Sorting single replacements in an antibody Fv against proteasome assembly chaperone 3

The target is proteasome assembly chaperone 3 from the Asgard group, and the binder is an antibody Fv made of a VH and a VL chain.

Target sequence: MEEPTLNTSLEVDGQKYHITAVFLENAVSIFIYDETPRLGTLAISVPGTDIMQASTLYVTGSSDAHFVRMLGERFATRIRKLVLLSISLKEISNELVMKIMQKTEQLLFEEKNEK

Starting binder, VH then VL: VH: EVQLLESGGGLVQPGGSLRLSCAASGFTISDYWMSWVRQAPGKGLELVSDILSYGSSSATYYSDSVKDRFTISRDDSKNTLYLQMNSLRAEDTAVYYCTVEVGIAFAYWGQGTLVTVSS VL: DIQLTQSPSSLSASVGDRVTITCRASQSLKRFGNPFFHWYQQKPGKAPKLLIYRASSLQSGVPSRFSGSGSGTDFTLTISSLQPEDFATYYCQHTLYAPYTFGGGTKVEIK

Predicted complex (target, then binder):
Amino acid sequence: MEEPTLNTSLEVDGQKYHITAVFLENAVSIFIYDETPRLGTLAISVPGTDIMQASTLYVTGSSDAHFVRMLGERFATRIRKLVLLSISLKEISNELVMKIMQKTEQLLFEEKNEK
Amino acid sequence: EVQLLESGGGLVQPGGSLRLSCAASGFTISDYWMSWVRQAPGKGLELVSDILSYGSSSATYYSDSVKDRFTISRDDSKNTLYLQMNSLRAEDTAVYYCTVEVGIAFAYWGQGTLVTVSS
Amino acid sequence: DIQLTQSPSSLSASVGDRVTITCRASQSLKRFGNPFFHWYQQKPGKAPKLLIYRASSLQSGVPSRFSGSGSGTDFTLTISSLQPEDFATYYCQHTLYAPYTFGGGTKVEIK
Repeated sequence: MEEPTLNTSLEVDGQKYHITAVFLENAVSIFIYDETPRLGTLAISVPGTDIMQASTLYVTGSSDAHFVRMLGERFATRIRKLVLLSISLKEISNELVMKIMQKTEQLLFEEKNEK
Repeated sequence: EVQLLESGGGLVQPGGSLRLSCAASGFTISDYWMSWVRQAPGKGLELVSDILSYGSSSATYYSDSVKDRFTISRDDSKNTLYLQMNSLRAEDTAVYYCTVEVGIAFAYWGQGTLVTVSS
Repeated sequence: DIQLTQSPSSLSASVGDRVTITCRASQSLKRFGNPFFHWYQQKPGKAPKLLIYRASSLQSGVPSRFSGSGSGTDFTLTISSLQPEDFATYYCQHTLYAPYTFGGGTKVEIK
């Protein structure tokens, strides 16, 4: 049986960021954090199509909600599954979000991972 | 209908600056992944910069060849994407296109604007 | 980074010919049943135009003589009966994960 939980990390400017993905048959849960594992700003997103945007069924209210919605909808569209995305980061910048998105997509799209 | 219109290209000396504009219509740029892609004369397509916009927030990427010299930005009131290009070099000579991702592919492209960097 | 190698770099063919262009990716582009691979057409002096997305789906307004196949690392664009307006350079692209890269292009010339 393949392991449903995958982990990776990246380092940006000396700060380490962790990404955990849990694959279910019909959904993926993704947790992104910069210290110990913790639940952060949360979004639940469903996939779009090539011509329709994804949508977010639920998002927690916070200053990070736009980011978490943005990334959740993108991941849901690209993997064609419901995505539960939690992001707990102390500081967020436009470049950091792009690097985290890239690293998360590499984790989700590793060739060896059975989906 | 979706349209993208680039402007701001021209002739500039090495070390100079230009700002390119991409005016969008038929969609709201604040909700889409958009890119600047360039093509040197007789060469292939090269990614320059990306912006993934969602409401008032955005995430940005720069290729290594332009990092710290080019800045991608947007003006939501004009529905326009910008590329500020500083410290221009001869190798930056290209047609610059803006493009937008719909689904998983870049479905719409502007007609491009030519930037020539020469002394 | 994912590299795309297009072949041939150029070709000449007559109106009515069947033309085949290939693109090979340095790793599989298929994930979750989805090939993150696309074809673009660029006519001289014009912007690229999306032709085929997800390896085999025709973009709206693209003539049915164009088709695409492949799902892993090896992808093919076919023009079943070449027309004079098909004189162009064709580029492949992946959008699996950033940076999204393009193939080197295939120039199709009509004899």

Everything below, structures and rankings alike, comes from computation; nobody has measured how tightly any of these designs binds.

The first mutant is VH V102S, with residues counted straight along each chain. It ranks better than the starting design, so it becomes the template. V102 sits in CDR-H3 and has no lasting contact with the target. In its place, the S102 side chain hydrogen-bonds to the backbone of target I51 and also rests against I51 and M52. A likely reason is polarity: serine can form a hydrogen bond where valine's side chain cannot. The gain isn't free, since the model also loses the salt bridge between VL R54 and target D50.

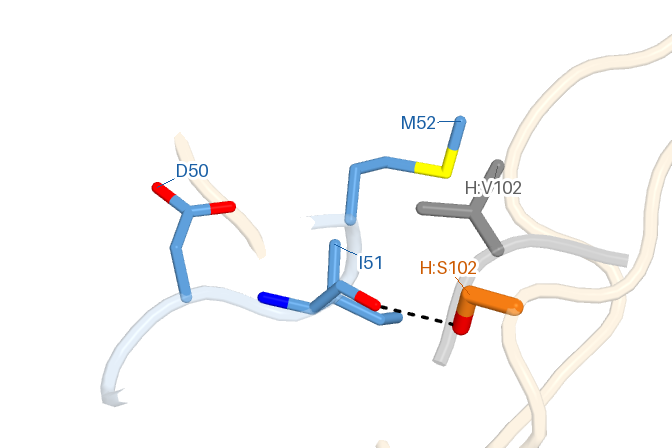
VH V102S with the old side chain in gray, the new one in orange and target residues D50, I51 and M52 in blue. In every panel, a dashed line is a polar contact in that particular model; some don't hold up in repeat predictions, and the text doesn't count them.

Next, VH Y54S, in CDR-H2. This mutant ranks about the same as the template, which therefore stays as it is. Y54 lies against target F67, I92 and V97, while S54 keeps only F67. Hydrogen bonds from VH S57 to target N94 and from VL S28 to target E114 disappear as well. On contacts alone you would expect a drop, so they don't explain why the ranking holds. One cautious reading is that the tyrosine contributes little in this particular pose.

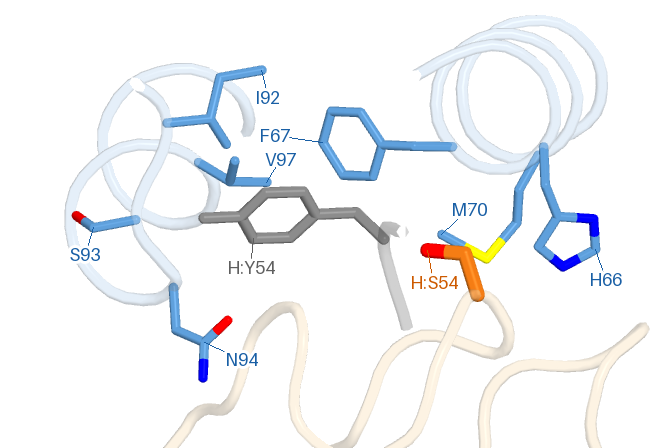
VH Y54S, drawn with target residues H66, F67, M70, I92, S93, N94 and V97.

The replacement VL S57N is in CDR-L2. It ranks better, and N57 joins S102 in the template. The puzzle is that neither S57 nor N57 has a lasting contact with the target. The changes are all elsewhere: VL A98 now touches target Q102 and VL Y100 hydrogen-bonds to target E105, while VH L52 leaves M101, VL S28 loses its bond to E114 and VL F32 leaves L108. The contacts give no direct reason for the improvement, so I'd treat it as a useful result without a mechanism.

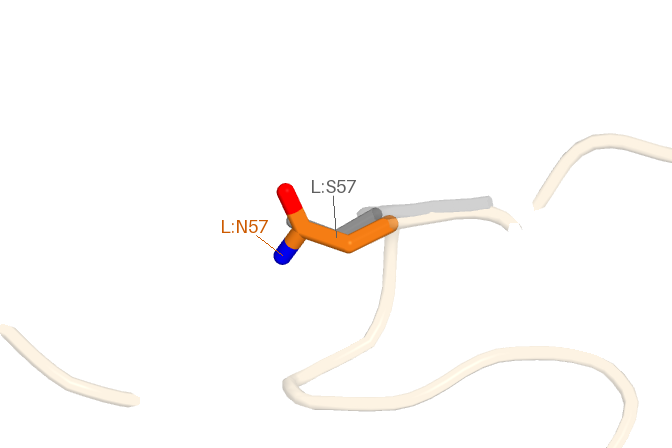
VL S57N, where no target residue is close enough to be drawn.

Now VH S53A, another CDR-H2 position. The mutant ranks worse and is dropped. S53 only grazes target H66, F67 and M70, and A53 keeps just a light touch on M70. Nearby, VH S57 loses its hydrogen bond to target N94; on the light chain, VL Y97 and A98 move off Q106 and Q102. Alanine is about serine's size but lacks the hydroxyl, so the lost polarity may matter, although such faint contacts explain the result only weakly.

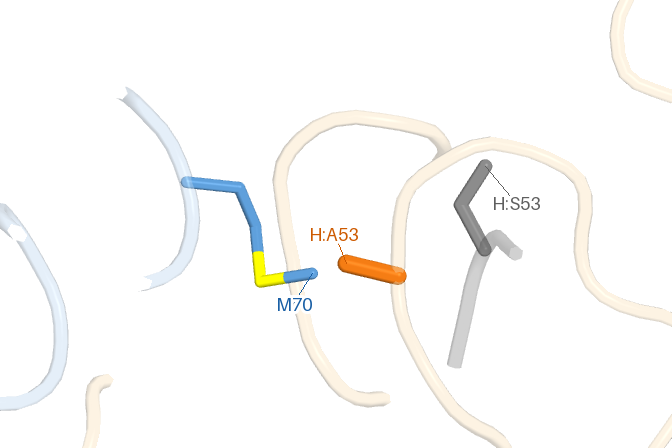
VH S53A, with the old binder laid onto the new pose and target residue M70 drawn.

VL Y100K tests a positive charge in CDR-L3. It ranks worse, and the template keeps its tyrosine. Y100 hydrogen-bonds to target R74 and E105. K100 makes neither bond and ends up with its positive charge near that of R74. Repulsion between like charges is the simplest inference here, on top of the lost bonds. The side chain of VL N34 also gives up its hydrogen bond to the backbone of target R78.

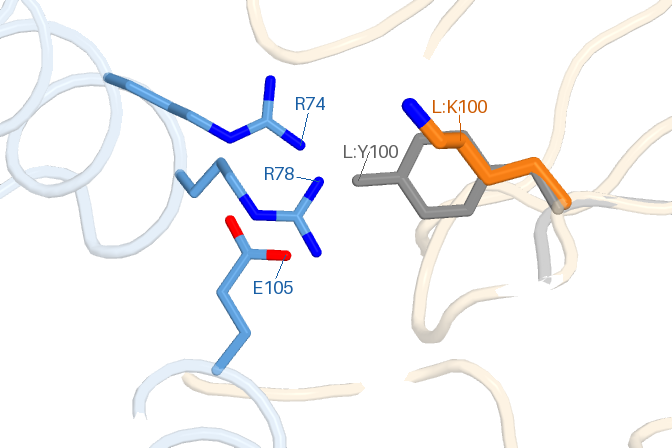
VL Y100K, drawn with target residues R74, R78 and E105.

With VL Y97L, also in CDR-L3, the mutant ranks better than the template and replaces it. The direct contacts barely change: both Y97 and L97 sit against target Q106 and F109. Leucine is smaller and fully nonpolar, which may suit the face of F109 without leaving a tyrosine hydroxyl to accommodate. Around it, VL R31 reaches target E114 and VL F32 regains L108. Against that, VH L52 leaves F67, and the hydrogen bonds from VH S57 to N94 and from VL N34 to the R78 backbone are lost.

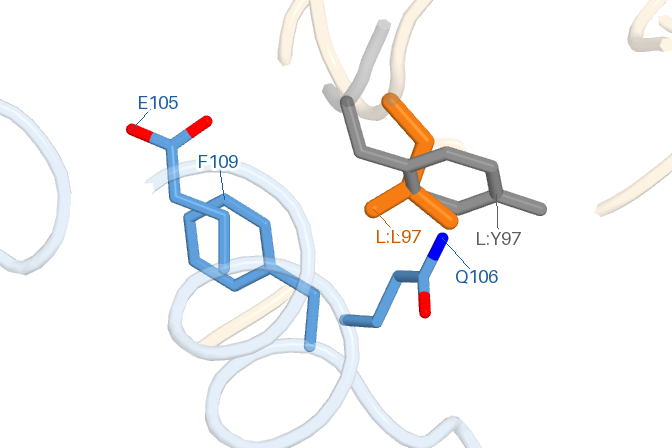
VL Y97L, drawn with target residues E105, Q106 and F109.

What happens if the large aromatic in CDR-H1 is removed with VH W33A? The ranking stays about the same, and the template doesn't change. W33 covers target R74, M98 and M101, whereas A33 has no lasting contact at all. Neighbors seem to take up some of the slack: VH L52 moves onto M101, VH Y54 onto H66 and VL S28 onto E114. That may be why losing so much side chain costs so little in the prediction, though it remains an inference.

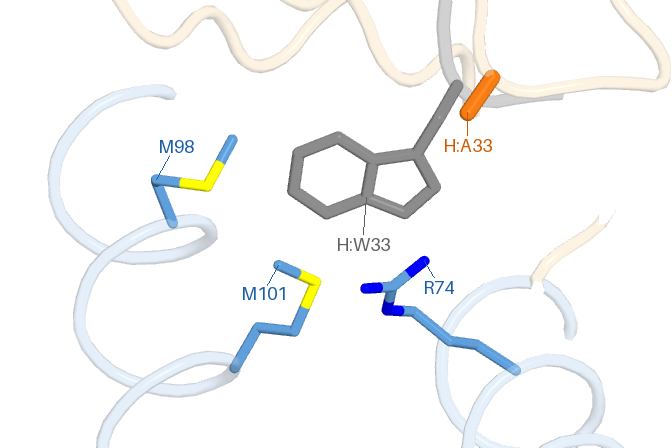
VH W33A, drawn with target residues R74, M98 and M101.

VH A59L enlarges a small residue in CDR-H2. This mutant ranks better, so L59 is carried forward with the earlier gains. A59 touches target V97 and M98; L59 keeps both and adds F67 and M70. The inference is straightforward: a larger nonpolar side chain covers more of a nonpolar patch. VH Y54 also settles on target H66, with a backbone hydrogen bond to it, and VH Y32 shifts from M52 to Q53. The model does lose the salt bridge between VH E101 and target R74, yet the ranking still improves.

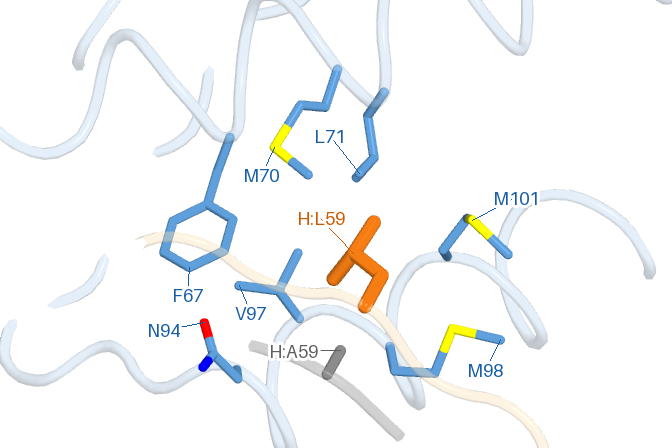
VH A59L, drawn with target residues F67, M70, L71, N94, V97, M98 and M101.

On this new template, VH Y54L returns to an earlier position and ranks far worse, so it is rejected. Y54 now lies against target H66, R69 and M70, and its backbone bonds to H66. L54 touches only F67. VH L59 and S57 both leave F67, and the backbone hydrogen bond from VH S58 to N94 goes too. Leucine lacks tyrosine's aromatic ring and hydroxyl, which may leave it poorly matched to H66 and R69. Serine was neutral here, but on a template without L59, so the two results aren't directly comparable.

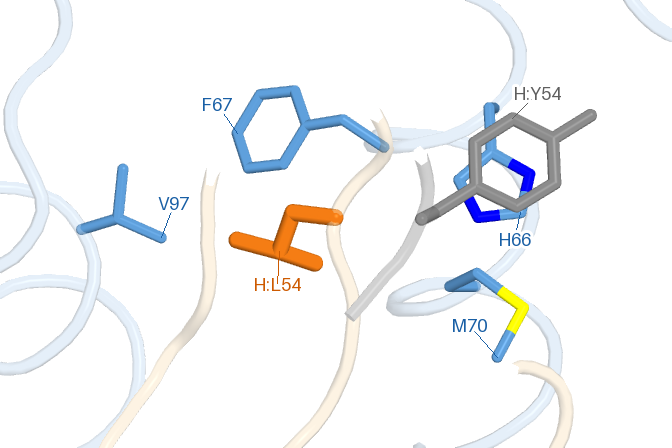
VH Y54L, with the old binder laid onto the new pose and target residues H66, F67, M70 and V97 drawn.

VH S56L puts the same kind of bulk at another CDR-H2 position. It ranks far worse, and the template stands. S56 has only a marginal touch on target H66 and N94, and L56 has no lasting contact. VH Y54 loses both its backbone bond to H66 and its packing there, moving to F67, while VH Y32 goes from Q53 back to M52. A bulky nonpolar side chain that finds no partner on the target may be disturbing the loop, but the direct contacts are too thin to prove it.

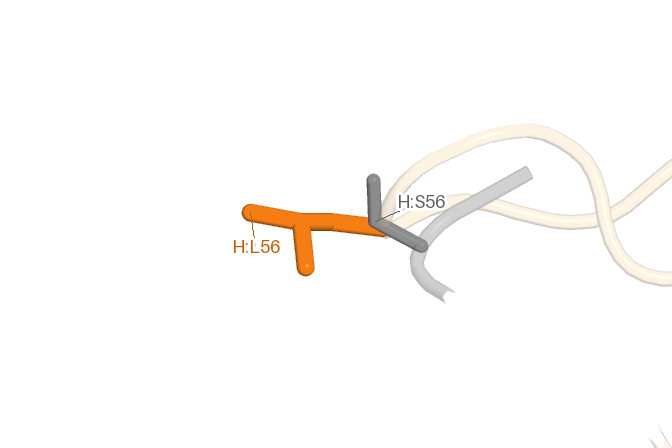
VH S56L, where no target residue is close enough to be drawn.

In CDR-L1, the replacement is VL F36P. The mutant ranks far worse and isn't kept. F36 rests on target R78 and F109. For P36 the model offers no placement it can stand behind, so there are no new contacts worth interpreting. Proline has no aromatic ring to set against F109, which is a reasonable partial explanation. With only proline tried, we can't say how another aromatic or a plain aliphatic residue would do.

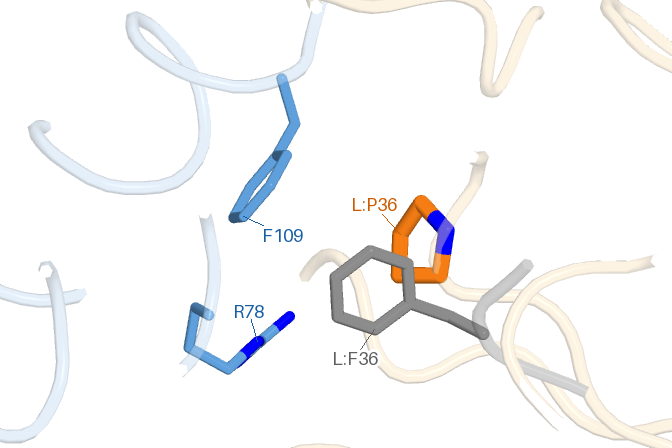
VL F36P, drawn with target residues R78 and F109.

Back in CDR-H2, VH S58L ranks far worse, and S58 remains in the template. The obvious contact doesn't account for it: the backbone of residue 58 hydrogen-bonds to target N94 both before and after. The visible damage is next door. VH L59 leaves F67 for N94, VH Y54 loses its backbone bond to H66, and VH W33 comes away from R74. My inference is that the change acts through its neighbors rather than through residue 58's own contact.

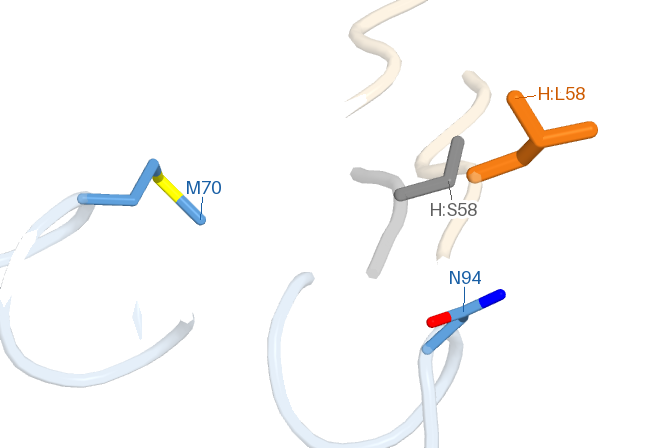
VH S58L, drawn with target residues M70 and N94.

VL Y100S keeps a hydroxyl but removes the ring. It ranks worse than the template, so tyrosine stays. Y100 now hydrogen-bonds to target R74 and R78; S100 has no lasting contact. Serine is probably too short to reach those arginines. Together with the lysine result, this suggests that both reach and the absence of positive charge matter at this position. VH I104 also leaves R78, and VL S28 leaves E114.

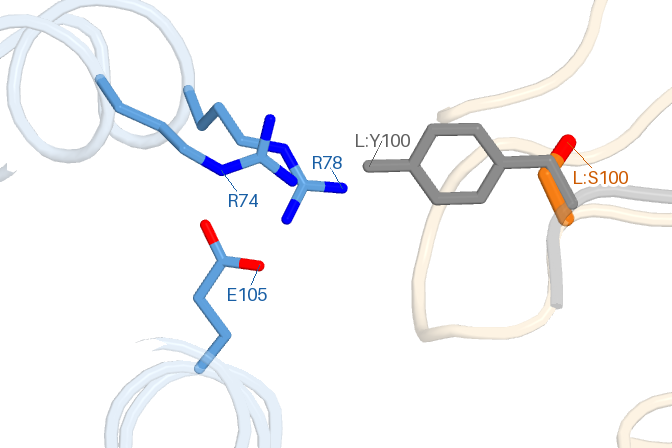
VL Y100S, drawn with target residues R74, R78 and E105.

VH Y32S shortens an aromatic in CDR-H1. This one ranks far worse and goes no further. Y32 lies against target Q53, and S32 reaches nothing steadily. The smaller side chain plausibly leaves a gap there. New hydrogen bonds do appear, from VH Y54 to R69 and from VH S57 to H66, but the backbone bond from Y54 to H66 and the bond from VL Y100 to R78 are lost. The direct contact is modest, so it may not explain the whole fall.

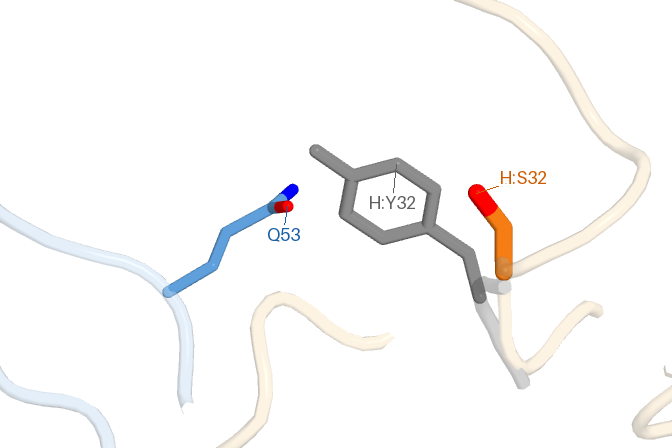
VH Y32S, drawn with target residue Q53.

VH S58G takes the opposite approach to leucine at position 58, removing the side chain altogether. It also ranks far worse, and the template is unchanged. Once more the backbone bond to target N94 survives. VH Y54 again loses its backbone bond to H66, and VH Y32 slides from Q53 to M52. Since both a larger and a smaller residue fail to rank well, bulk alone can't be the reason; serine may be helping to hold the loop in a shape that suits Y54.

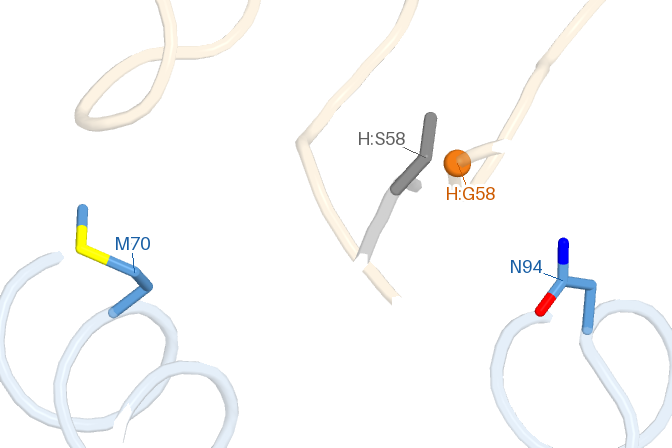
VH S58G, drawn with target residues M70 and N94.

VL R54Y swaps a charged CDR-L2 residue for an aromatic one. The mutant ranks far worse, leaving the template as it was. R54 forms a salt bridge with target D50, despite lying near the like charge of R80. Y54 rests on R80 but, being uncharged, can't replace the salt bridge, which is the likeliest part of the explanation. The whole pose also shifts, with VH Y54 leaving R69 and M70, so the drop can't be pinned on one contact.

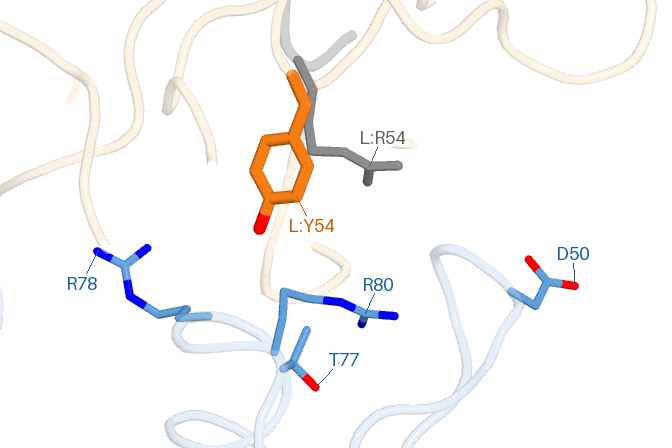
VL R54Y, drawn with target residues D50, T77, R78 and R80.

That leaves the template from VH A59L as the overall best. It carries VH V102S + A59L and VL S57N + Y97L, and it ranks far better than the starting design, with a confidently modelled interface.

Best design, VH then VL: VH: EVQLLESGGGLVQPGGSLRLSCAASGFTISDYWMSWVRQAPGKGLELVSDILSYGSSSLTYYSDSVKDRFTISRDDSKNTLYLQMNSLRAEDTAVYYCTVESGIAFAYWGQGTLVTVSS VL: DIQLTQSPSSLSASVGDRVTITCRASQSLKRFGNPFFHWYQQKPGKAPKLLIYRASNLQSGVPSRFSGSGSGTDFTLTISSLQPEDFATYYCQHTLLAPYTFGGGTKVEIK

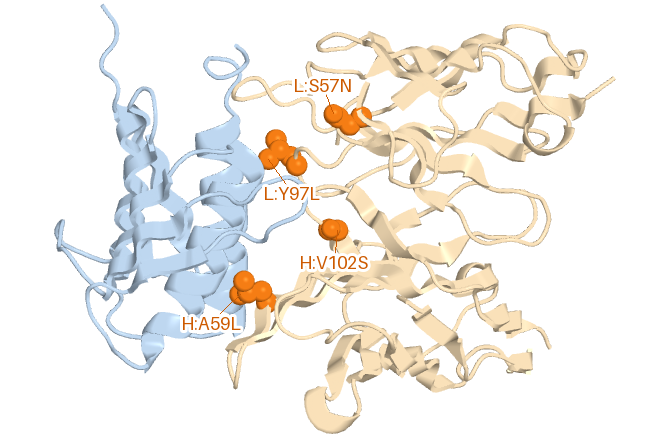
The whole final complex, with the target in pale blue, the binder in pale orange and the side chains that differ from the start as orange spheres.

So what does this target want from a binder? The predictions favor a nonpolar CDR-H2 contact at VH 59, where leucine covers target F67, M70, V97 and M98. Beside it, they favor tyrosine at VH 54 once L59 is present, against H66, R69 and M70; serine was neutral there earlier, so the preference may depend on the template. Small polar serines do best at VH 53, 56 and 58 among the residues tried. Leucine at 56 or 58 is best avoided, and so is glycine at 58. VH 32 favors tyrosine over serine, while VH 33 tolerated alanine, at least before L59 arrived.

On the light chain, the target's helix end around F109 favors nonpolar side chains: leucine at VL 97, and phenylalanine rather than proline at VL 36. The arginines R74 and R78 favor a long, uncharged hydrogen-bonding residue such as tyrosine at VL 100, not a short serine or a positive lysine. Target D50 favors a positive charge at VL 54, where arginine is preferred to tyrosine.

Two gains deserve more caution. Serine at VH 102 ranks better than valine, but its hydrogen bond to I51 isn't among the contacts of the best design. Asparagine at VL 57 ranks better than serine without touching the target, so it's worth keeping but not worth turning into a rule.